# Exploring a nanobody's interface with a tautomerase domain

A glutamate projects from a helix of the target, and a nanobody loop rich in serine and threonine gathers around its carboxylate. The target is a 4-oxalocrotonate tautomerase domain-containing protein from Candidatus Kaiserbacteria bacterium, and the binder is a 117-residue nanobody (VHH). All structures and outcomes here are computed by a structure prediction model, not measured.

Target sequence: MPTVLLQYQDRKDVGMRALLNTLAENLPRIIAEQMNIPGHELHDGGVSEKEIIYDAQPYSQYARNTNGLQITVRAHRFEERLARINEMTDAIKEGVVESLRGIEQPFKIAVEVDLVDMGYTTT

Starting nanobody: QVQLQESGGGLVQPGGSLRLSCAASGFTFSRSFMRWYRQAPGEEREFVAFITSSGSITNYADSVKGRFTISRDNGKNTLYLQMNSLKPEDTAVYFCVASLGPDKYSWGQGTQVTVSS

Folding the sequences together gives this model.
């Protein structure tokens, strides 16, 4: 299952509630459509937006040298995903930029996609 | 070779409607974010609408919200723009734009839309 963490600079001069609500709505959709491998089963290369584990956390008071918005996506490696990693990473960034159209904000936006071999199980 | 071919432009009276199409080939259309831009004579190109690869998210310039609808048919590799309640200020050449990766955009040749009373 892809996991997504948004880390952000919490700024009083930005409409953070609207920004965070918009990204919580849109990021799982964007990531699912980019990560899904057509013809694969869910949980085995197939992804819907409800399969995305998403959270958003402000940086601590001890953070240094941060981007304004940092999106980290961790997902299982498939050759189909790896072959598109740069395109996928850019599409996620573009989706964030477009989602925030109309919200005034000064953030540098960074996206990192980590494709890993992992075990995963639940109850 | 990436190709984007717009069609459906023409002359229409104010309040009228047009539907633009953009036929795409030479890339994986179903993975690409797509946009419409427009350019009036003597003006810079202006963002009109945006759609994600599945169509799950759309966005519009304020000047066209509620009047224009972007859509796509990934089975036909075609992007659409439904333009309703057209105004003279919508007169422009409309361009289909594909995002192909970091700093990689492809533009169509454009189709003319003229709204005149």
């Amino acid at each position: 299952m892809p996991t997504v963490l948004l880390q952000y600079q919490d700024r009083k001069d930005v409409g953070m509630r609207a920004l965070l609500n918009t990204l919580a709505e849109n990021l799982p959709r964007i990531i699912a459509e980019q990560m899904n491998i057509p013809g694969h089963e869910l949980h085995d290369g197939g992804v819907s937006e409800k399969e995305i584990i998403y959270d958003a956390q402000p940086y601590s008071q001890y953070a240094r040298n941060t981007n304004g918005l940092q999106i980290t996506v961790r997902a299982h490696r498939f050759e189909e995903r790896l072959a598109r990693i740069n395109e996928m990473t850019d599409a996620i960034k573009e989706g964030v930029v477009e989602s925030l159209r109309g919200i005034e904000q000064p953030f540098k936006i960074a996206v990192e996609v980590d494709l890993v071999d992992m075990g995963y199980t639940t109850t | 070779q990436v190709q984007l071919q717009e069609s459906g432009g023409g002359l229409v009276q104010p309040g009228g409607s047009l539907r633009l199409s953009c036929a795409a080939s030479g890339f994986t259309f179903s993975r690409s974010f797509m946009r419409w831009y427009r350019q009036a004579p003597g003006e810079e190109r202006e963002f009109v609408a945006f759609i994600t690869s599945s169509g799950s998210i759309t966005n519009y310039a304020d000047s066209v919200k509620g009047r224009f609808t972007i859509s796509r048919d990934n089975g036909k590799n075609t992007l659409y723009l439904q333009m309703n309640s057209l105004k003279p200020e919508d007169t422009a050449v409309y361009f289909c734009v594909a995002s192909l990766g970091p700093d990689k955009y492809s533009w169509g040749q454009g189709t003319q839309v003229t709204v005149s009373s």

Numbering is sequential along each chain and follows no antibody scheme. The glutamate is target Glu33, and the loop around it is CDR2, the second of the nanobody's three binding loops. CDR1 and CDR3 reach a neighboring target helix that carries Asp90, Ala91, Glu94 and Glu98. Each variant is built on the best design so far, called the parent, and compared with it.

## T52F

Binder Thr52, in CDR2, hydrogen bonds to target Glu33. With phenylalanine in its place, the variant underperforms the parent in silico.

The ring settles against target Ile30 and Gly95 but cannot replace the hydroxyl's bond. Binder Arg31 also loses its bonds to the target backbone, and binder Ser53 its bond to target Gln34. The added packing apparently does not repay these polar losses.

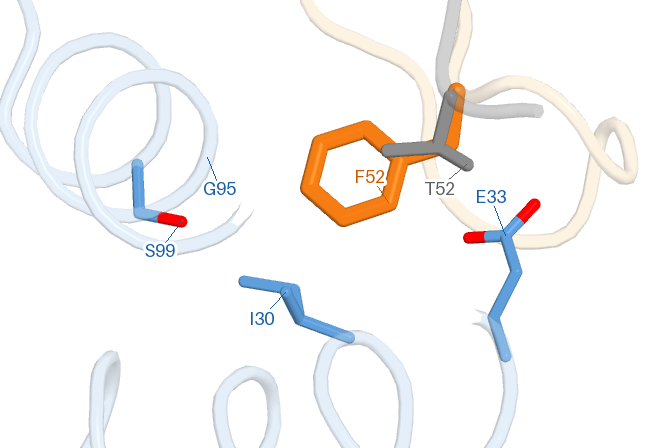
T52F near target Ile30, Glu33 and Gly95, with the old side chain gray, the new one orange and target residues blue. Here and below, any dashes link polar atoms that lie close in one sampled model; the text counts only contacts that most of the models share.

## S53Y

Next door, binder Ser53 bonds to target Glu33 through both backbone and side chain, and also to target Gln34. Substituting tyrosine is predicted to be strongly deleterious.

The model can no longer place the nanobody reliably. Tyrosine keeps a hydroxyl but carries it at the far end of a large ring, probably beyond the reach of serine's partners.

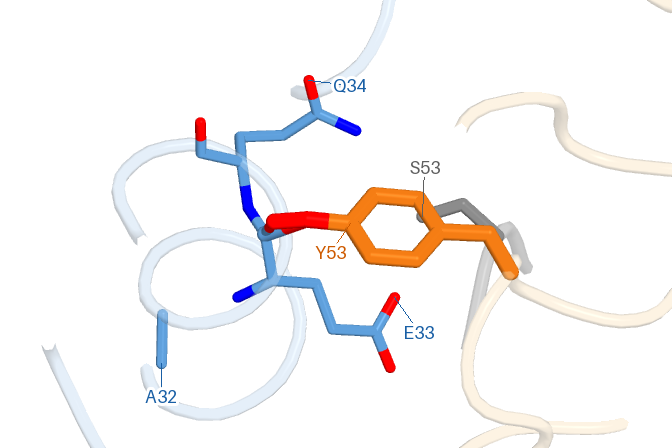
S53Y beside target Ala32, Glu33 and Gln34.

## I57S

Ile57 of the binder's CDR2 lies against target Asn26, Arg29 and Ile30. A variant with serine here comes out far behind in the prediction.

No dependable complex emerges, so there are no new contacts to inspect. A small polar side chain likely leaves bare a stretch of helix that isoleucine covers with hydrocarbon.

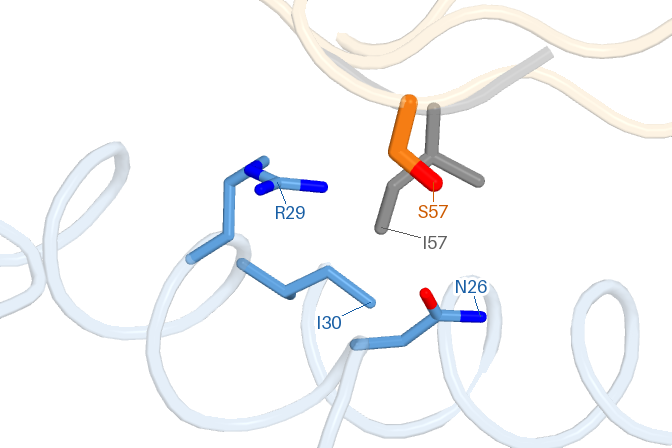
I57S with target Asn26, Arg29 and Ile30.

## F50L

Binder Phe50, at the start of CDR2, rests on target Glu98. Changing it to leucine is expected to reduce affinity sharply.

The binding arrangement becomes uncertain. Leucine is also hydrophobic, which suggests that the ring's size or flat shape matters, either for covering the glutamate's carbon chain or for supporting the nanobody's own surface.

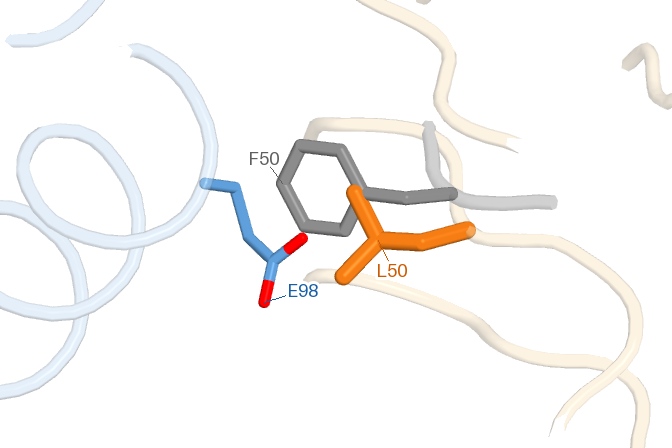
F50L next to target Glu98.

## I57W + G101R

Tryptophan replaces binder Ile57, the residue covering target Asn26, Arg29 and Ile30, while arginine replaces CDR3 Gly101, which only grazes target Glu87 and Asp90. The pair underperforms in silico.

Trp57 hydrogen bonds to target Asn26 and spreads across Ile30, Glu98 and Ser99, while the new arginine finds no lasting partner. Binder Arg31 loses its bonds to the target backbone. The bulky indole may shift the fit, though the two substitutions cannot be judged separately.

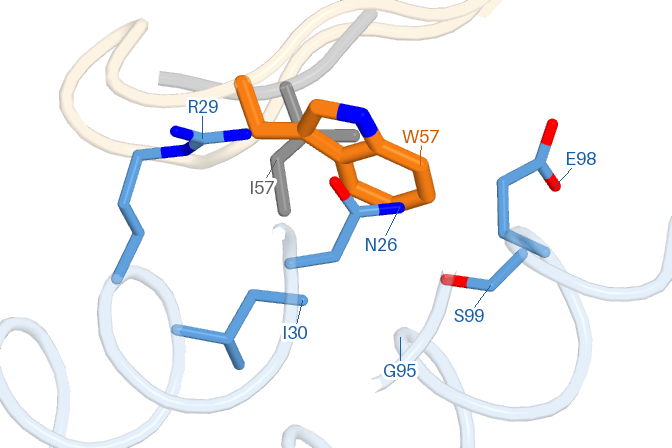
I57W among target Asn26, Arg29, Ile30, Glu98 and Ser99.

## S53H

Histidine now takes the place of binder Ser53, the partner of target Glu33 and Gln34. This variant falls far behind the parent in the prediction.

As with tyrosine, the model finds no convincing way to seat the binder. Histidine can form hydrogen bonds, so the likelier problem is fitting a ring this close to the helix.

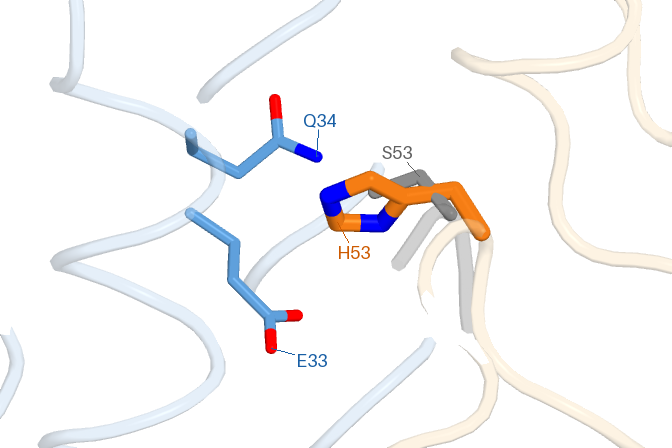
S53H beside target Glu33 and Gln34.

## L100H + G101N

In the binder's CDR3, Leu100 brushes target Glu87, and Gly101 brushes Glu87 and Asp90. Changing them to histidine and asparagine is predicted to be neutral, and the parent stays.

His100 makes firmer contact with target Glu87, while Asn101 only skims Asp90 and Glu94. Hydrogen bonds from binder Ser53 to target Gln34 and from binder Tyr105 to target Glu94 disappear. Small gains and losses may cancel.

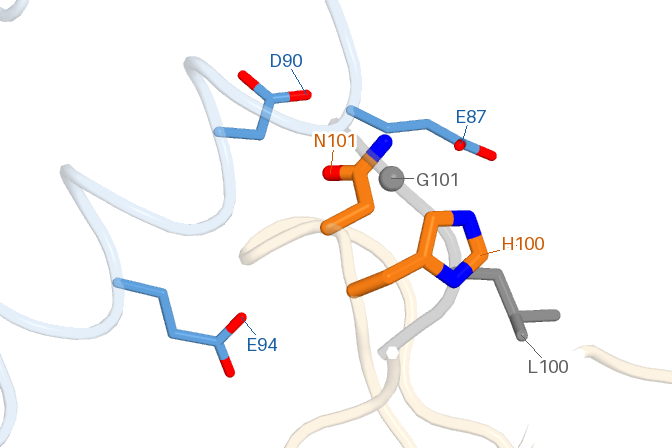
L100H + G101N near target Glu87, Asp90 and Glu94.

## F33L + F50I

Two binder rings become branched aliphatic side chains: Phe33 in CDR1, which sits on target Ala91 and Glu94, and Phe50, which covers target Glu98. The variant underperforms by a wide margin in silico.

Its position on the target is unresolved. The earlier F50L result suggests that losing the Phe50 ring could be enough, leaving the share of F33L unknown.

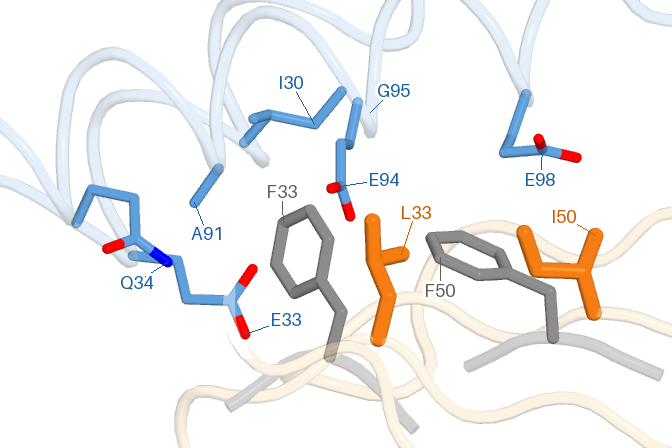
F33L + F50I with target residues including Ala91, Glu94 and Glu98.

## S53T + S56A

Binder Ser53 and Ser56 both offer hydroxyls to target Glu33, and Ser53 also bonds to target Gln34. Here the first becomes threonine and the second alanine. The combination comes out ahead in the prediction and becomes the parent.

Thr53 keeps the backbone and side-chain bonds to Glu33, though not the one to Gln34. Ala56 leans on target Arg29 and bonds to Glu33 through its backbone. Binder Arg31 and Tyr105 lose their hydrogen bonds to the target, so those seem dispensable. The loop may sit more snugly on the helix, but neither substitution can claim the gain alone.

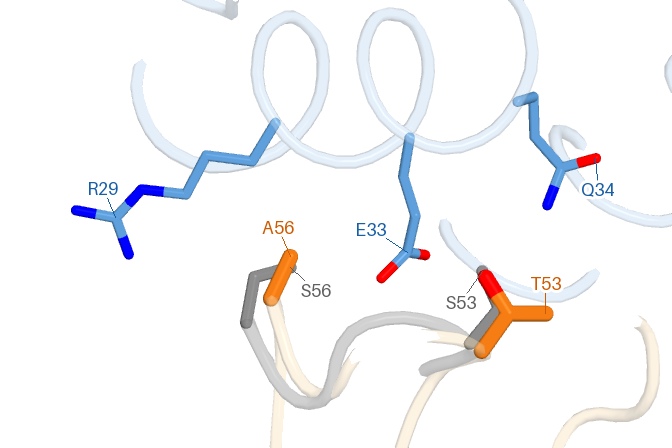
S53T + S56A around target Arg29, Glu33 and Gln34.

## F33M + N59E

Methionine replaces binder Phe33 over target Ala91 and Glu94, and glutamate replaces CDR2 Asn59, which bonds to the backbone of target Glu98. Together they are expected to reduce affinity greatly.

The model gives no trustworthy placement. Glutamate lacks asparagine's hydrogen bond donor and brings negative charge toward Glu98, while methionine lacks a rigid ring. Either could be responsible.

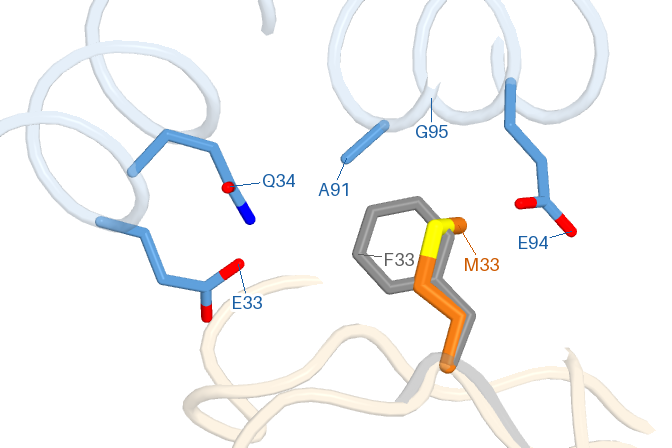
F33M, laid onto the earlier design's pose, near target Gln34, Ala91 and Glu94.

## F33L + Y105K

Binder Phe33, on target Ala91 and Glu94, becomes leucine. CDR3 Tyr105, now only at the fringe of Glu94, becomes lysine. The pair is predicted to be highly deleterious.

Yet Leu33 touches the same residues, Lys105 forms a salt bridge with target Glu94, and binder Arg35 and Pro102 gain packing. These contacts do not explain the result. Every variant lacking binder Phe33 fares badly, which hints that the ring matters, but each carries a second substitution.

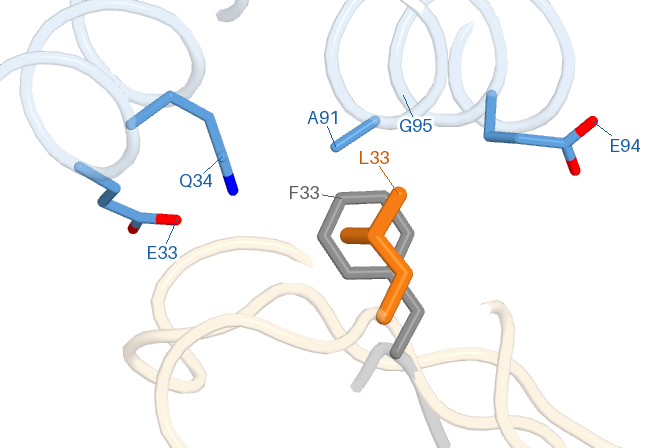
F33L near target Gln34, Ala91, Glu94 and Gly95.

## T52I + Y105L

Isoleucine removes the hydroxyl that binder Thr52 offers target Glu33, and leucine replaces binder Tyr105 at the edge of target Glu94. The variant comes out behind in the prediction.

Ile52 makes only glancing contact with target Arg29, Ile30 and Glu33, and Leu105 has no consistent partner. Read alongside T52F, this suggests that position 52 needs its hydrogen bond, although Y105L may contribute.

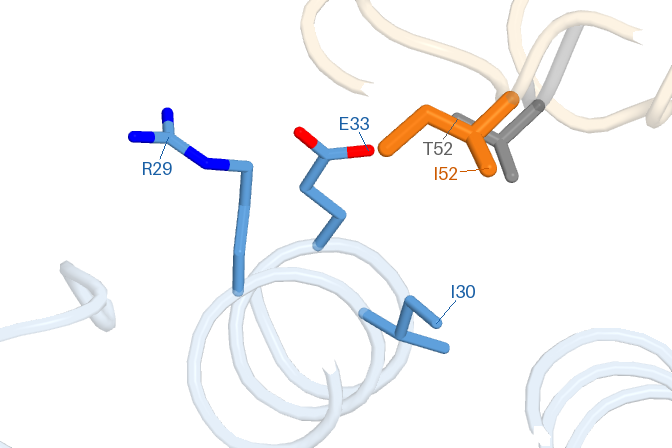
T52I beside target Arg29, Ile30 and Glu33.

## F50R + N59E

Binder Phe50 lies against target Glu98, and binder Asn59 bonds to that residue's backbone. With arginine and glutamate in their respective places, the variant badly underperforms in silico.

No reliable binding geometry is found. Arginine might seem a natural partner for Glu98, but any attraction apparently fails to make up for losing the ring and the amide together.

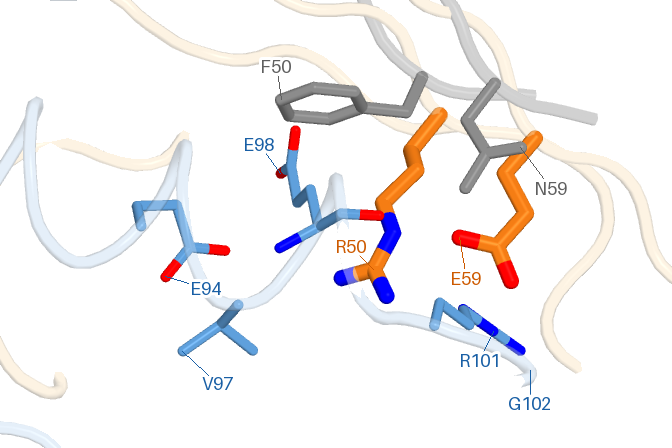
F50R + N59E near target Glu94, Val97, Glu98 and Arg101.

## S54V

Binder Ser54 presses against target Glu33 and bonds to it through both backbone and hydroxyl. Substituting valine is expected to enhance affinity, and the change is carried forward.

Val54 gives up the hydroxyl's bond but keeps the backbone bond and the packing, and binder Ala56 now also rests against Glu33. With neighboring residues already serving the carboxylate, nonpolar cover may be worth more here than another donor.

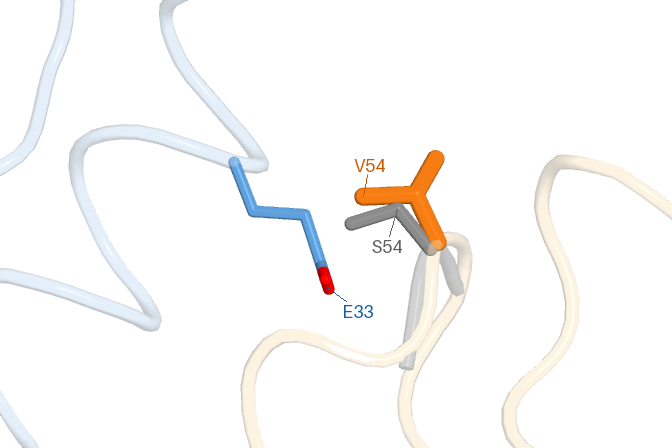
S54V against target Glu33.

## P102S + Y105G

In the binder's CDR3, Pro102 rests on target Asp90 and Tyr105 lightly touches target Glu94. Replacing them with serine and glycine is predicted to be deleterious.

Neither new residue stays in contact with the target. Besides removing packing, both substitutions probably make the loop more flexible and harder to hold in place.

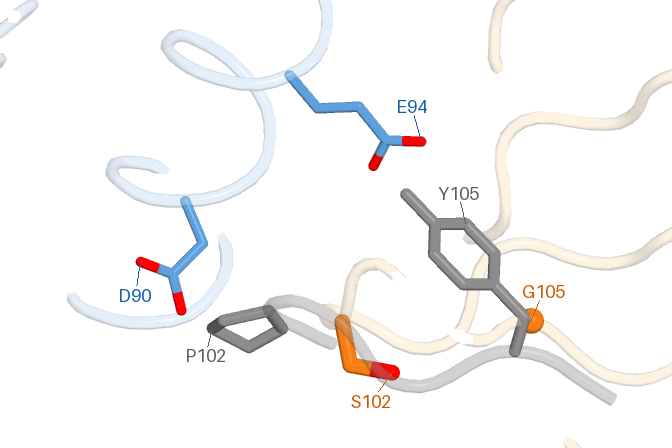
P102S + Y105G near target Asp90 and Glu94.

## A56S + I57V

Binder Ala56, which touches target Arg29 and Glu33, returns to serine, and binder Ile57, over target Asn26, Arg29 and Ile30, shortens to valine. The variant outperforms the parent in silico, and both substitutions are kept.

Ser56 retains alanine's packing and backbone bond while adding a side-chain bond to Glu33. Val57 covers the same residues as isoleucine. The restored hydroxyl is a plausible source of the gain, but so is a closer fit by valine.

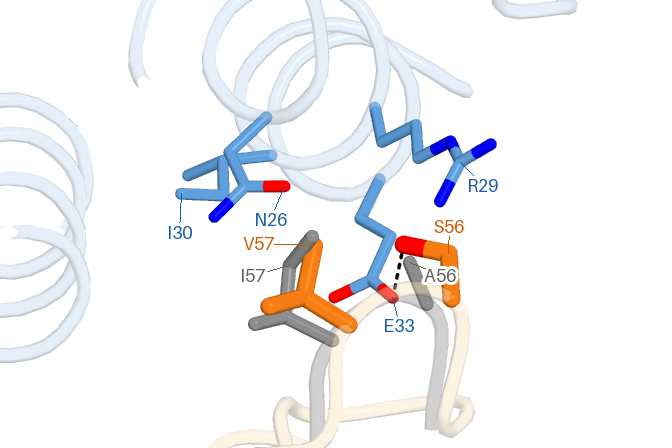
A56S + I57V with target Asn26, Arg29, Ile30 and Glu33.

## The final design: S53T + S54V + I57V

The best design overall comes out far ahead of the starting nanobody in the prediction. Since position 56 is back to serine, it differs by only three substitutions, all in CDR2.

Final nanobody: QVQLQESGGGLVQPGGSLRLSCAASGFTFSRSFMRWYRQAPGEEREFVAFITTVGSVTNYADSVKGRFTISRDNGKNTLYLQMNSLKPEDTAVYFCVASLGPDKYSWGQGTQVTVSS

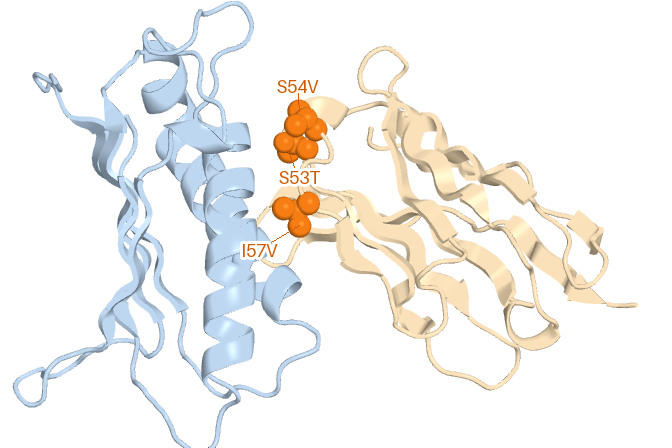
The final complex, with the target pale blue, the binder pale orange and the side chains of S53T + S54V + I57V as orange spheres.

## What this target wants from a binder

The predictions favor a compact CDR2 that surrounds target Glu33 with hydrogen bond donors. Binder Thr52, Thr53 and Ser56 supply small hydroxyl side chains, helped by the loop's backbone, while position 54 does better with nonpolar valine. Position 57 suits a modest branched hydrophobe, valine or isoleucine, over target Asn26, Arg29 and Ile30.

Along the acidic neighboring helix, the favored designs keep binder Phe50 on target Glu98 and binder Phe33 on target Ala91 and Glu94. They also keep binder Asn59 bonded to the Glu98 backbone and binder Pro102 on target Asp90. Of these four, only Phe50 is tested by a single substitution. Binder Arg35 forms salt bridges with target Glu94 and Glu98, and binder Ser99 bonds to Glu94, though neither is ever varied.

The predictions disfavor rings at binder position 53, hydrophobic replacements for Thr52, serine at 57 and loss of the Phe50 ring. On evidence from paired substitutions, they also caution against removing Phe33, placing an acid at 59 or stripping down CDR3. A new salt bridge or a larger side chain is no guarantee of better predicted affinity: the gains here come from small adjustments around the target's Glu33.